Tuning a minibinder against a YlxR family protein

The target is a YlxR family protein from Anthocerotibacteraceae.

Target sequence: MTQAPHVAENLRICLACRRKSGRDEFWRVVRVWPSHEVQLDQGMGRSAYLCPNASCLKQAQRKDRLAKVLKARVPPEVYAALWTRLQVKGQGTSAQVDRRRTDEISTNL

Starting minibinder: SKIFEAIEKIVEKLSEEELEYILMNLDDVVFYIASKYLDIDDDDFQDYVEEIFDFLEDKVEKLLKKLQ

Folding the sequences together gives this model.
Amino acid sequence: MTQAPHVAENLRICLACRRKSGRDEFWRVVRVWPSHEVQLDQGMGRSAYLCPNASCLKQAQRKDRLAKVLKARVPPEVYAALWTRLQVKGQGTSAQVDRRRTDEISTNL
Amino acid sequence: SKIFEAIEKIVEKLSEEELEYILMNLDDVVFYIASKYLDIDDDDFQDYVEEIFDFLEDKVEKLLKKLQ
């Protein structure tokens, strides 16, 4: 009976589109305890999760969903960093080509 | 509501250090509770998770304040 809690503990939900998946498939935004500062990826505290794509990021930013879920102001730098991740992830040859459909999700492997 | 009653009973027995641990690891604790007691396939799952976040955090913070 050692595996069930592991699977359950790793599930997270995108705050924008409500997709449920493993924690590693999302960006994590953390309101750190006890300072309540908001930062990406690392830290202990209250967290929210977001699919790493432009649609979900736009929705979350437009509706201020991160601030609502975290009960804290989200610095504009957090949103700027996430937008930069999308540009770095999408730059390069495969992202531009795959906008038709598959992208590189697939790795080309 | 039974989840909230269970949370209350459990956290009221915890030490200051255990209460702080919950706040430091709040997303892990909440998702563990949610996965154990809620239907993951329920379309309202995220709404319930958010309610558990709010309830657990508020209750633990109030208890910590009493211990200061």
């Amino acid at each position: 009976m050692t595996q069930a809690p592991h699977v359950a503990e790793n599930l997270r939900i995108c705050l924008a589109c409500r997709r449920k998946s493993g924690r590693d498939e999302f960006w994590r935004v953390v309101r750190v305890w006890p300072s309540h500062e908001v930062q990406l990826d690392q830290g202990m505290g209250r967290s929210a999760y977001l699919c790493p794509n432009a649609s979900c990021l736009k929705q979350a930013q437009r509706k201020d969903r991160l601030a609502k879920v975290l009960k804290a102001r989200v610095p504009p730098e957090v949103y700027a960093a996430l937008w930069t991740r999308l540009q770095v992830k999408g730059q390069g040859t495969s992202a531009q080509v795959d906008r038709r459909r598959t992208d590189e999700i697939s790795t080309n492997l | 509501s039974k989840i909230f009653e269970a949370i209350e009973k459990i956290v009221e027995k915890l030490s200051e250090e255990e209460l702080e641990y919950i706040l430091m690891n709040l997303d892990d604790v909440v998702f563990y509770i949610a996965s154990k007691y809620l239907d993951i396939d329920d379309d309202d799952f995220q709404d319930y998770v958010e309610e558990i976040f709010d309830f657990l955090e508020d209750k633990v913070e109030k208890l910590l304040k009493k211990l200061q």

Nothing here was measured in a lab: every structure and every effect on binding is a computed prediction.

Q: Is binding preserved with E to D at position 57?

A: No, predicted binding falls sharply. From the binder's third helix, E57 forms salt bridges with target R31 and R46. Aspartate keeps the charge but is a carbon shorter and holds only R31, so reach seems to matter here. The starting design remains the current lead.

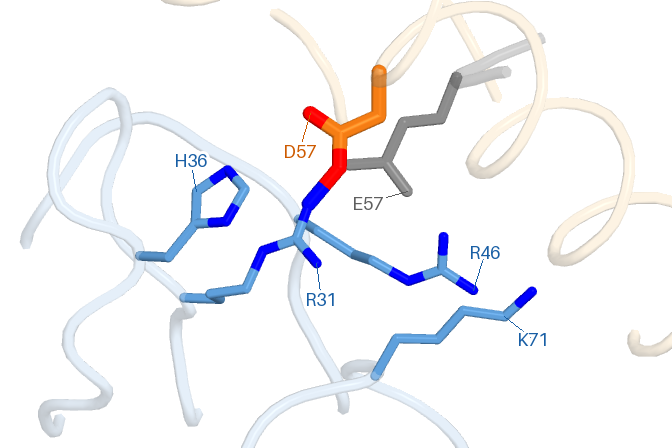
E to D at position 57 near target R31, H36, R46 and K71, with the old side chain gray, the new one orange and target residues blue. Throughout, dashed lines are the polar contacts of just the one model drawn; the text goes by what most predictions agree on, which may be fewer bonds.

Q: Does L to M at position 23 do anything to binding?

A: Not really, it's predicted to be neutral. Leucine and methionine both rest against target W33 from the second helix, and either hydrophobic side chain appears to suit that aromatic ring. L23 stays.

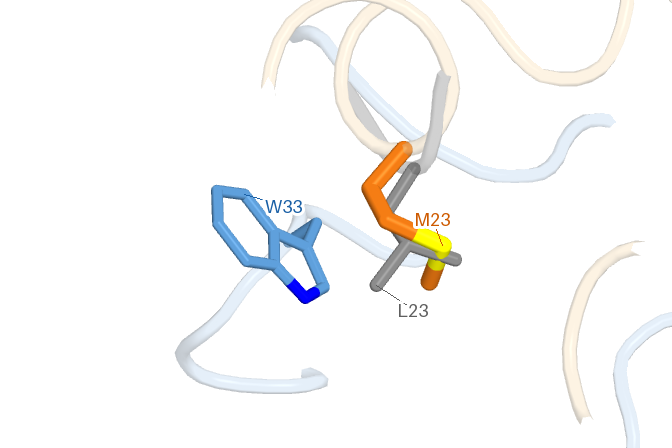
L to M at position 23 beside target W33.

Q: Do V to I at position 29 and Q to L at position 46 improve or spoil binding?

A: They improve it in the model. Position 29, in the second helix, has no lasting target contact either way. In the third helix, Q46 touches target I13, while leucine adds L15 and R18. A nonpolar side chain plausibly fits this greasy patch better, though the mutations aren't tested separately. This candidate becomes the current lead.

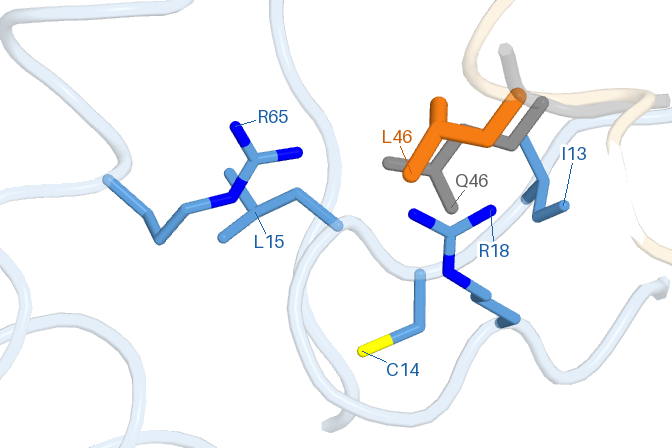
Q to L at position 46 among target I13, C14, L15, R18 and R65.

Q: Does binding survive F to Y at position 53 together with E to L at position 61?

A: Yes, predicted binding is essentially preserved. Both sit in the third helix. Tyrosine keeps phenylalanine's contact with target R46 and adds a hydrogen bond to the S47 backbone. Position 61 goes from grazing target H36 to leaning on W33. Losses elsewhere, including binder D27's backbone bond to target G45, may offset these gains. Neither mutation is kept.

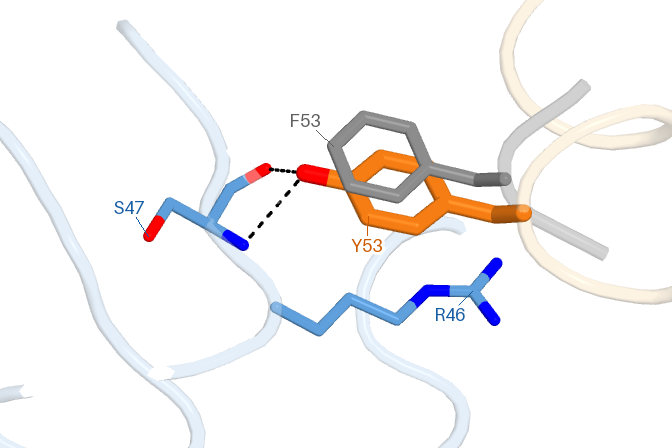
F to Y at position 53 with target R46 and S47.

Q: Does L to Y at position 26 have any effect?

A: Yes, it greatly weakens predicted binding. L26, in the second helix, lies against target R46. Tyrosine touches G45 as well, but binder M24 and D27 lose their backbone hydrogen bonds to that glycine. The bulky ring may push the backbones apart, and L26 stays.

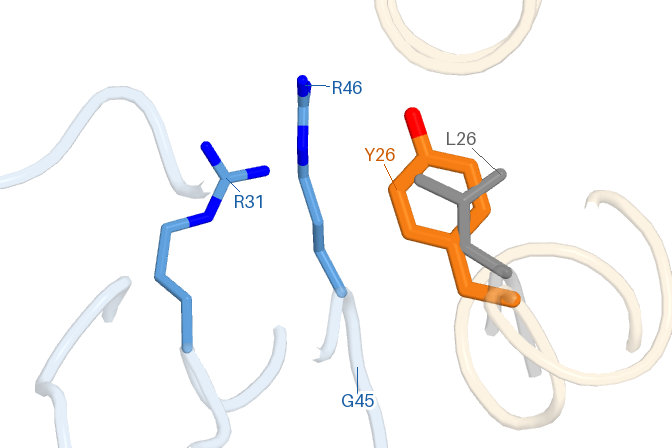
L to Y at position 26 near target R31, G45 and R46.

Q: Could you tell me whether L to E at position 23 helps or hurts?

A: It's predicted to hurt. Glutamate still touches target W33, so the contacts alone don't explain the drop. Since methionine is tolerated here, a likely reason is that a charged group makes a poor cover for tryptophan. The current lead stands.

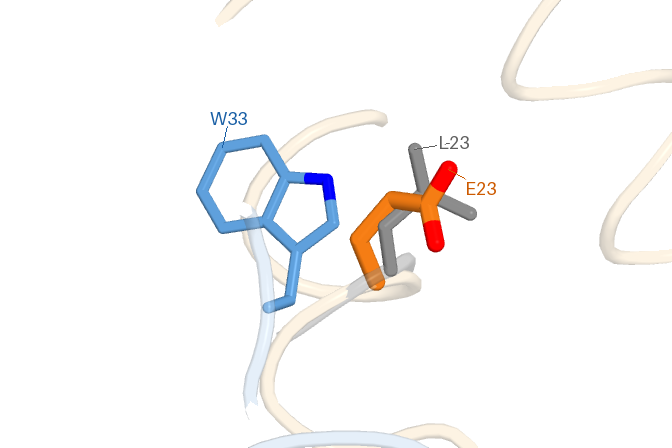
L to E at position 23 beside target W33.

Q: Is binding preserved with D to N at position 47?

A: No, computed binding is reduced. D47, in the third helix, makes a salt bridge with target R18. Asparagine is similar in size but uncharged and only brushes the arginine, which suggests the charge is what counts. D47 stays.

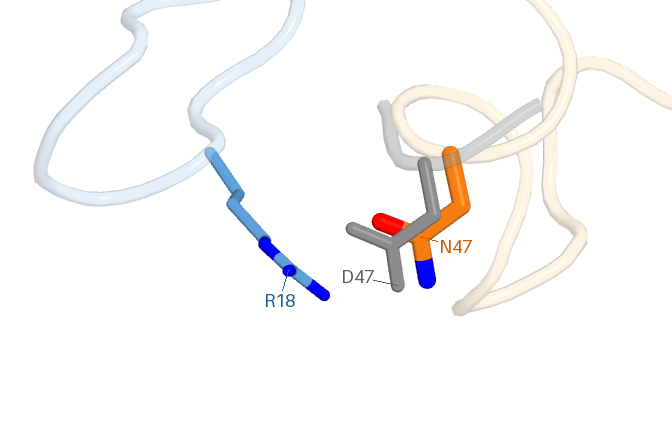
D to N at position 47 next to target R18.

Q: Does E to M at position 57 change binding at all?

A: Yes, the model has it weakening severely. Methionine gives up the salt bridges to target R31 and R46 and settles against W33, while binder M24 loses its hold on W33 and G45. Taken with the aspartate result, this suggests position 57 needs both length and negative charge. The mutation is dropped.

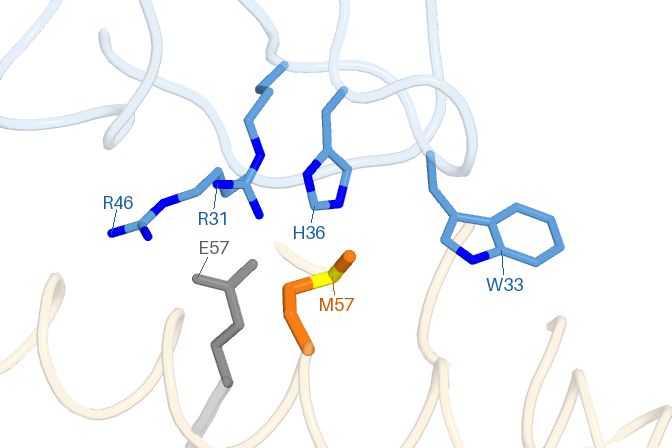
E to M at position 57 with target R31, W33, H36 and R46.

Q: Do Y to F at position 21 and M to L at position 24 tend to improve or spoil binding?

A: They're predicted to improve it. Both are in the second helix, where neither version of residue 21 steadily touches the target. L24 does what methionine did, nestling against target W33 and M44 with a backbone hydrogen bond to G45. The contacts don't explain the gain or say which mutation supplies it. Both join the current lead.

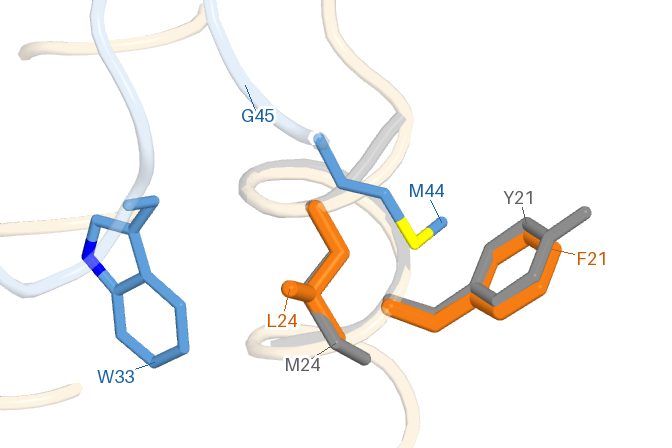
M to L at position 24 and Y to F at position 21, with target W33, M44 and G45.

Q: Is binding maintained with E to P at position 61?

A: No, the prediction is far weaker. E61 only skims target W33 and H36, and proline still skims W33. But proline cannot donate a helical hydrogen bond, so it may distort the third helix. Binder E20 and L24 also come away from target W33, and L24 from G45. E61 stays.

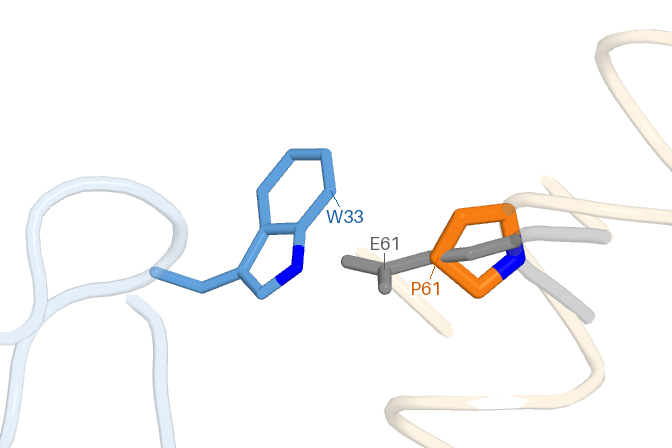
E to P at position 61 near target W33, with the old binder laid onto the new pose.

Q: Do L to W at position 24 and D to Y at position 28 do anything to binding?

A: Yes, they weaken modelled binding badly, and the binder shifts on the target. Tryptophan touches target G43 and M44 but loses W33 and the G45 backbone bond. Further along the second helix, tyrosine replaces salt bridges to target R12 and R23 with simple contact against R12. Added bulk or lost charge could be responsible. Neither mutation is kept.

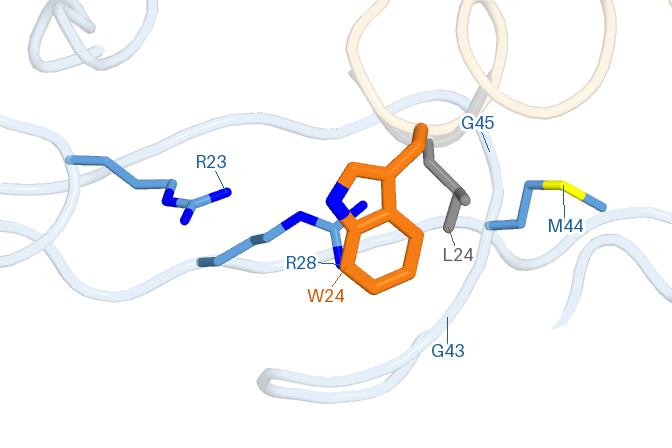
L to W at position 24 with target R23, R28, G43, M44 and G45, the old binder laid onto the new pose.

Q: Would L to V at position 23 with E to R at position 57 help or harm binding?

A: The pair is predicted to harm it greatly. The binder can't be placed reliably, so its new contacts are unknown. Arginine would bring positive charge to where E57 pairs with target R31 and R46, and valine offers W33 less surface than leucine. Repulsion is a plausible cause, but it isn't isolated. The current lead stands.

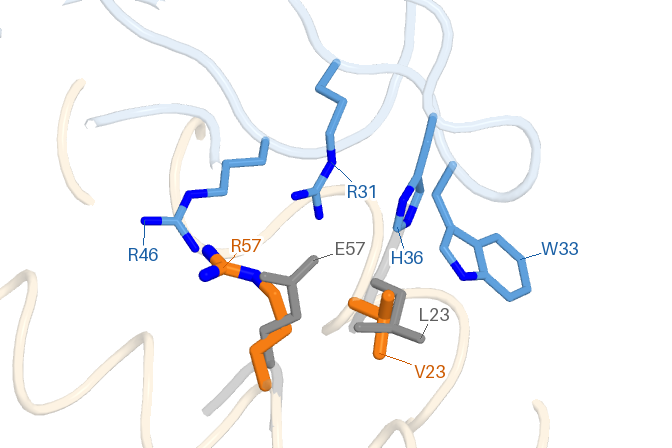
E to R at position 57 and L to V at position 23, laid onto the earlier pose with target R31, W33, H36 and R46.

Q: Is binding preserved with F to Y at position 31 and L to Q at position 46?

A: No, predicted binding drops steeply. F31, in the second helix, contacts target R12, I13 and Y49, and tyrosine loses I13. Glutamine gives up L15 and R18 and only grazes I13, R65 and V69. Binder D47's salt bridge to target R18 goes too. Both mutations add polarity around target I13, which probably prefers nonpolar neighbors. Both are dropped.

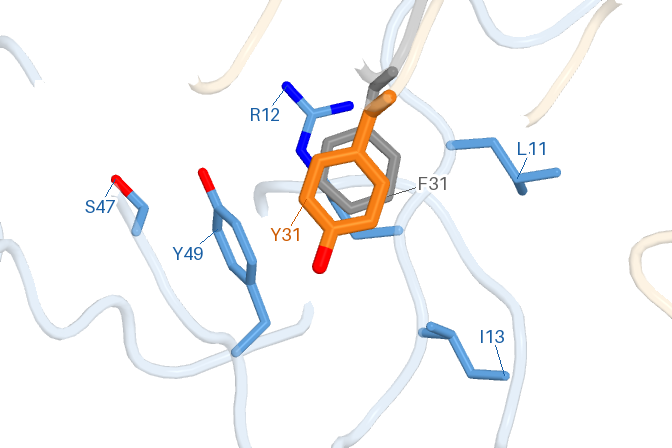
F to Y at position 31 among target L11, R12, I13, S47 and Y49.

Q: Do L to H at position 26 and L to M at position 46 make any difference?

A: Yes, they weaken computed binding. Histidine, like tyrosine before it, touches target G45 as well as R46. Methionine keeps target I13 but loses L15 and R18, and binder I40 and F45 let go of target K20. Either mutation could be at fault, and both leucines stay.

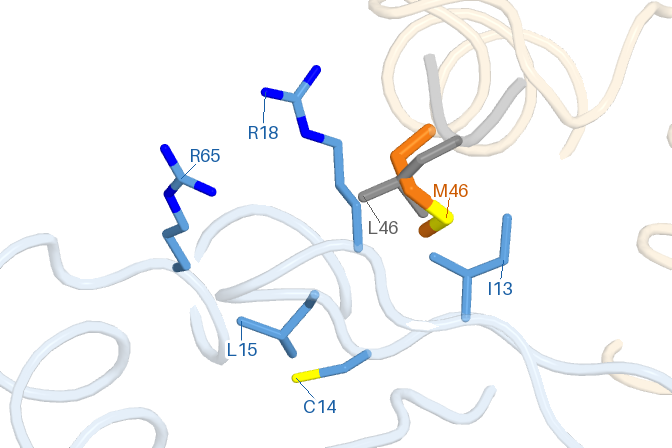
L to M at position 46 among target I13, C14, L15, R18 and R65.

Q: Could you say whether E to Y at position 50 improves or spoils binding?

A: It's predicted to improve it. E50, in the third helix, makes only glancing contact with target R46, R65 and V69. Tyrosine lies against A48 and V69 and hydrogen bonds to the S47 backbone. Its ring and hydroxyl seem to suit a nonpolar patch with a backbone partner alongside. Although binder L26 loses contact with target R46, this candidate becomes the current lead.

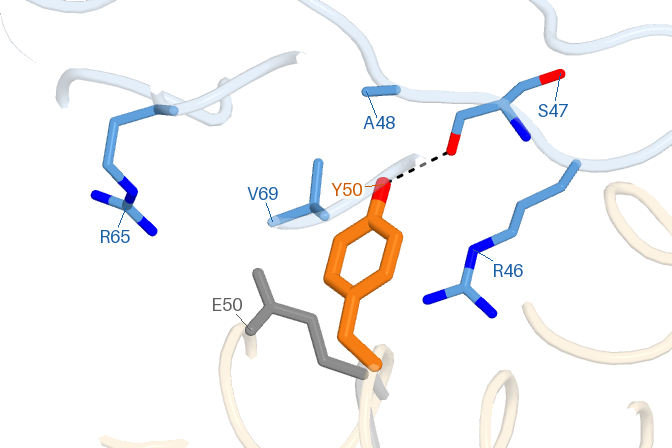
E to Y at position 50 with target R46, S47, A48, R65 and V69.

Q: Does binding hold up with D to E at position 27 and D to K at position 28?

A: Yes, it's essentially unchanged in the model. In the second helix, E27 retains aspartate's salt bridges to target R12 and R28 and its contacts with G45, S47 and Y49, adding a hydrogen bond to S47. K28 loses the bridges to R12 and R23 and finds no stable partner. Those bridges may be dispensable, or E27 may compensate. The current lead stays.

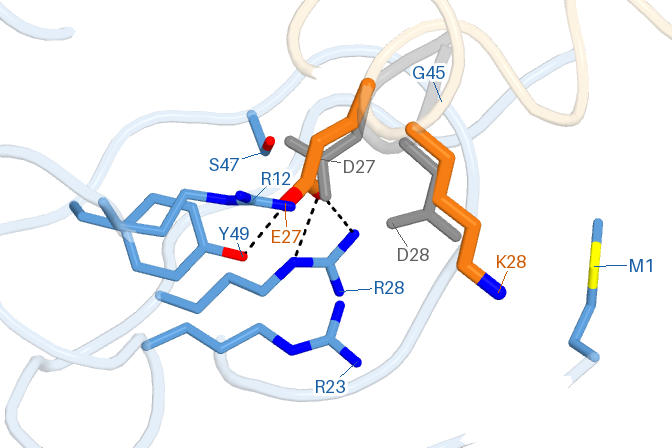
D to E at position 27 and D to K at position 28, with target M1, R12, R23, R28, G45, S47 and Y49.

Q: Does F to L at position 53 do anything to binding?

A: Yes, it lowers predicted binding. Leucine still touches target R46, but binder D27 loses its backbone bond to target G45, and binder F31 slips off target I13 and Y49. A flat aromatic ring may support the arginine better, consistent with tyrosine being tolerated in an earlier pair. F53 stays.

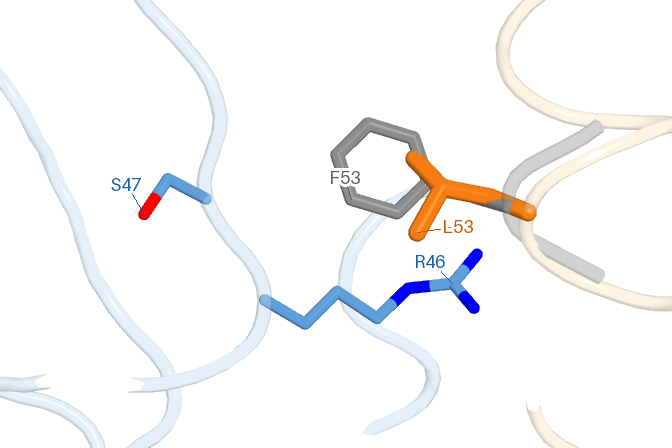
F to L at position 53 with target R46 and S47.

Q: Does D to M at position 43 tend to improve or spoil binding?

A: It seems to do neither, going by the prediction. This loop residue hydrogen bonds to target R18 through its backbone, which methionine does too, so the side chain probably matters little. D43 stays.

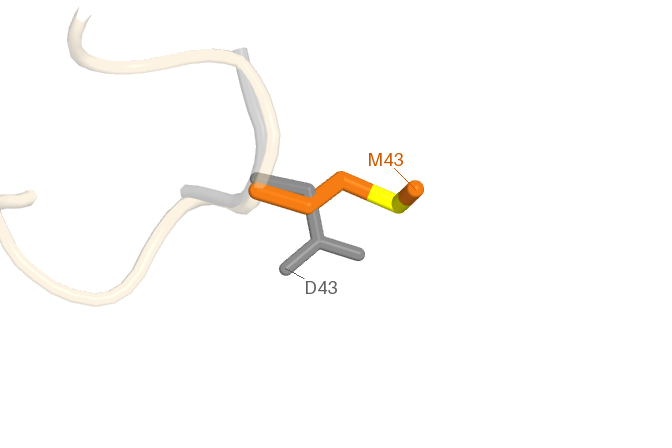
D to M at position 43, with no target residue close enough to draw.

The best design overall is the candidate that introduces Y50, carrying F21, L24, I29 and L46 from earlier leads. It is predicted to bind far better than the start, with a confidently modelled interface.

Final sequence: SKIFEAIEKIVEKLSEEELEFILLNLDDIVFYIASKYLDIDDDDFLDYVYEIFDFLEDKVEKLLKKLQ

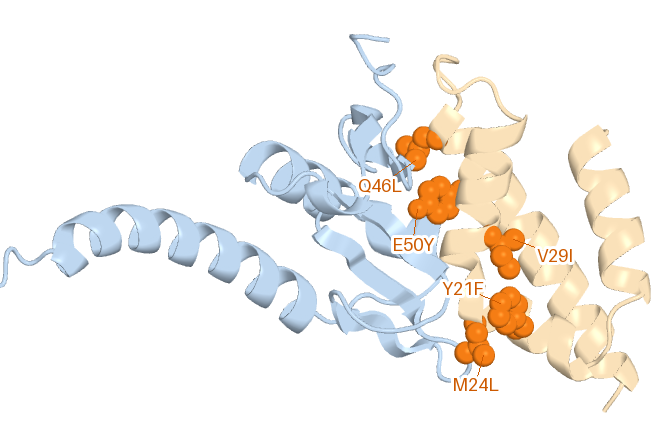
The final complex, with the target pale blue, the binder pale orange and side chains that differ from the start as orange spheres.

The predictions favor a binder that meets this target's arginines with well-placed acids. The clearest cases are E57, long enough to reach target R31 and R46, and D47, opposite target R18. Binder D27 pairs with target R12 and R28, and glutamate appears workable there. Binder D54 pairs with target R46 and K71 but is untested, while D28 looks more negotiable.

Between the charges, the predictions favor hydrophobic side chains: leucine or methionine at 23 and leucine at 24 against target W33, F31 and L46 around target I13, and an aromatic ring at 53 against target R46. Tyrosine at 50 covers target A48 and V69 while bonding to the backbone.

They argue against shortening or neutralizing E57, removing the charge at 47, putting an acid at 23, a bulky ring at 26 or proline at 61. Less certainly, because the mutations come in pairs, they also disfavor tryptophan at 24 and polar groups around target I13.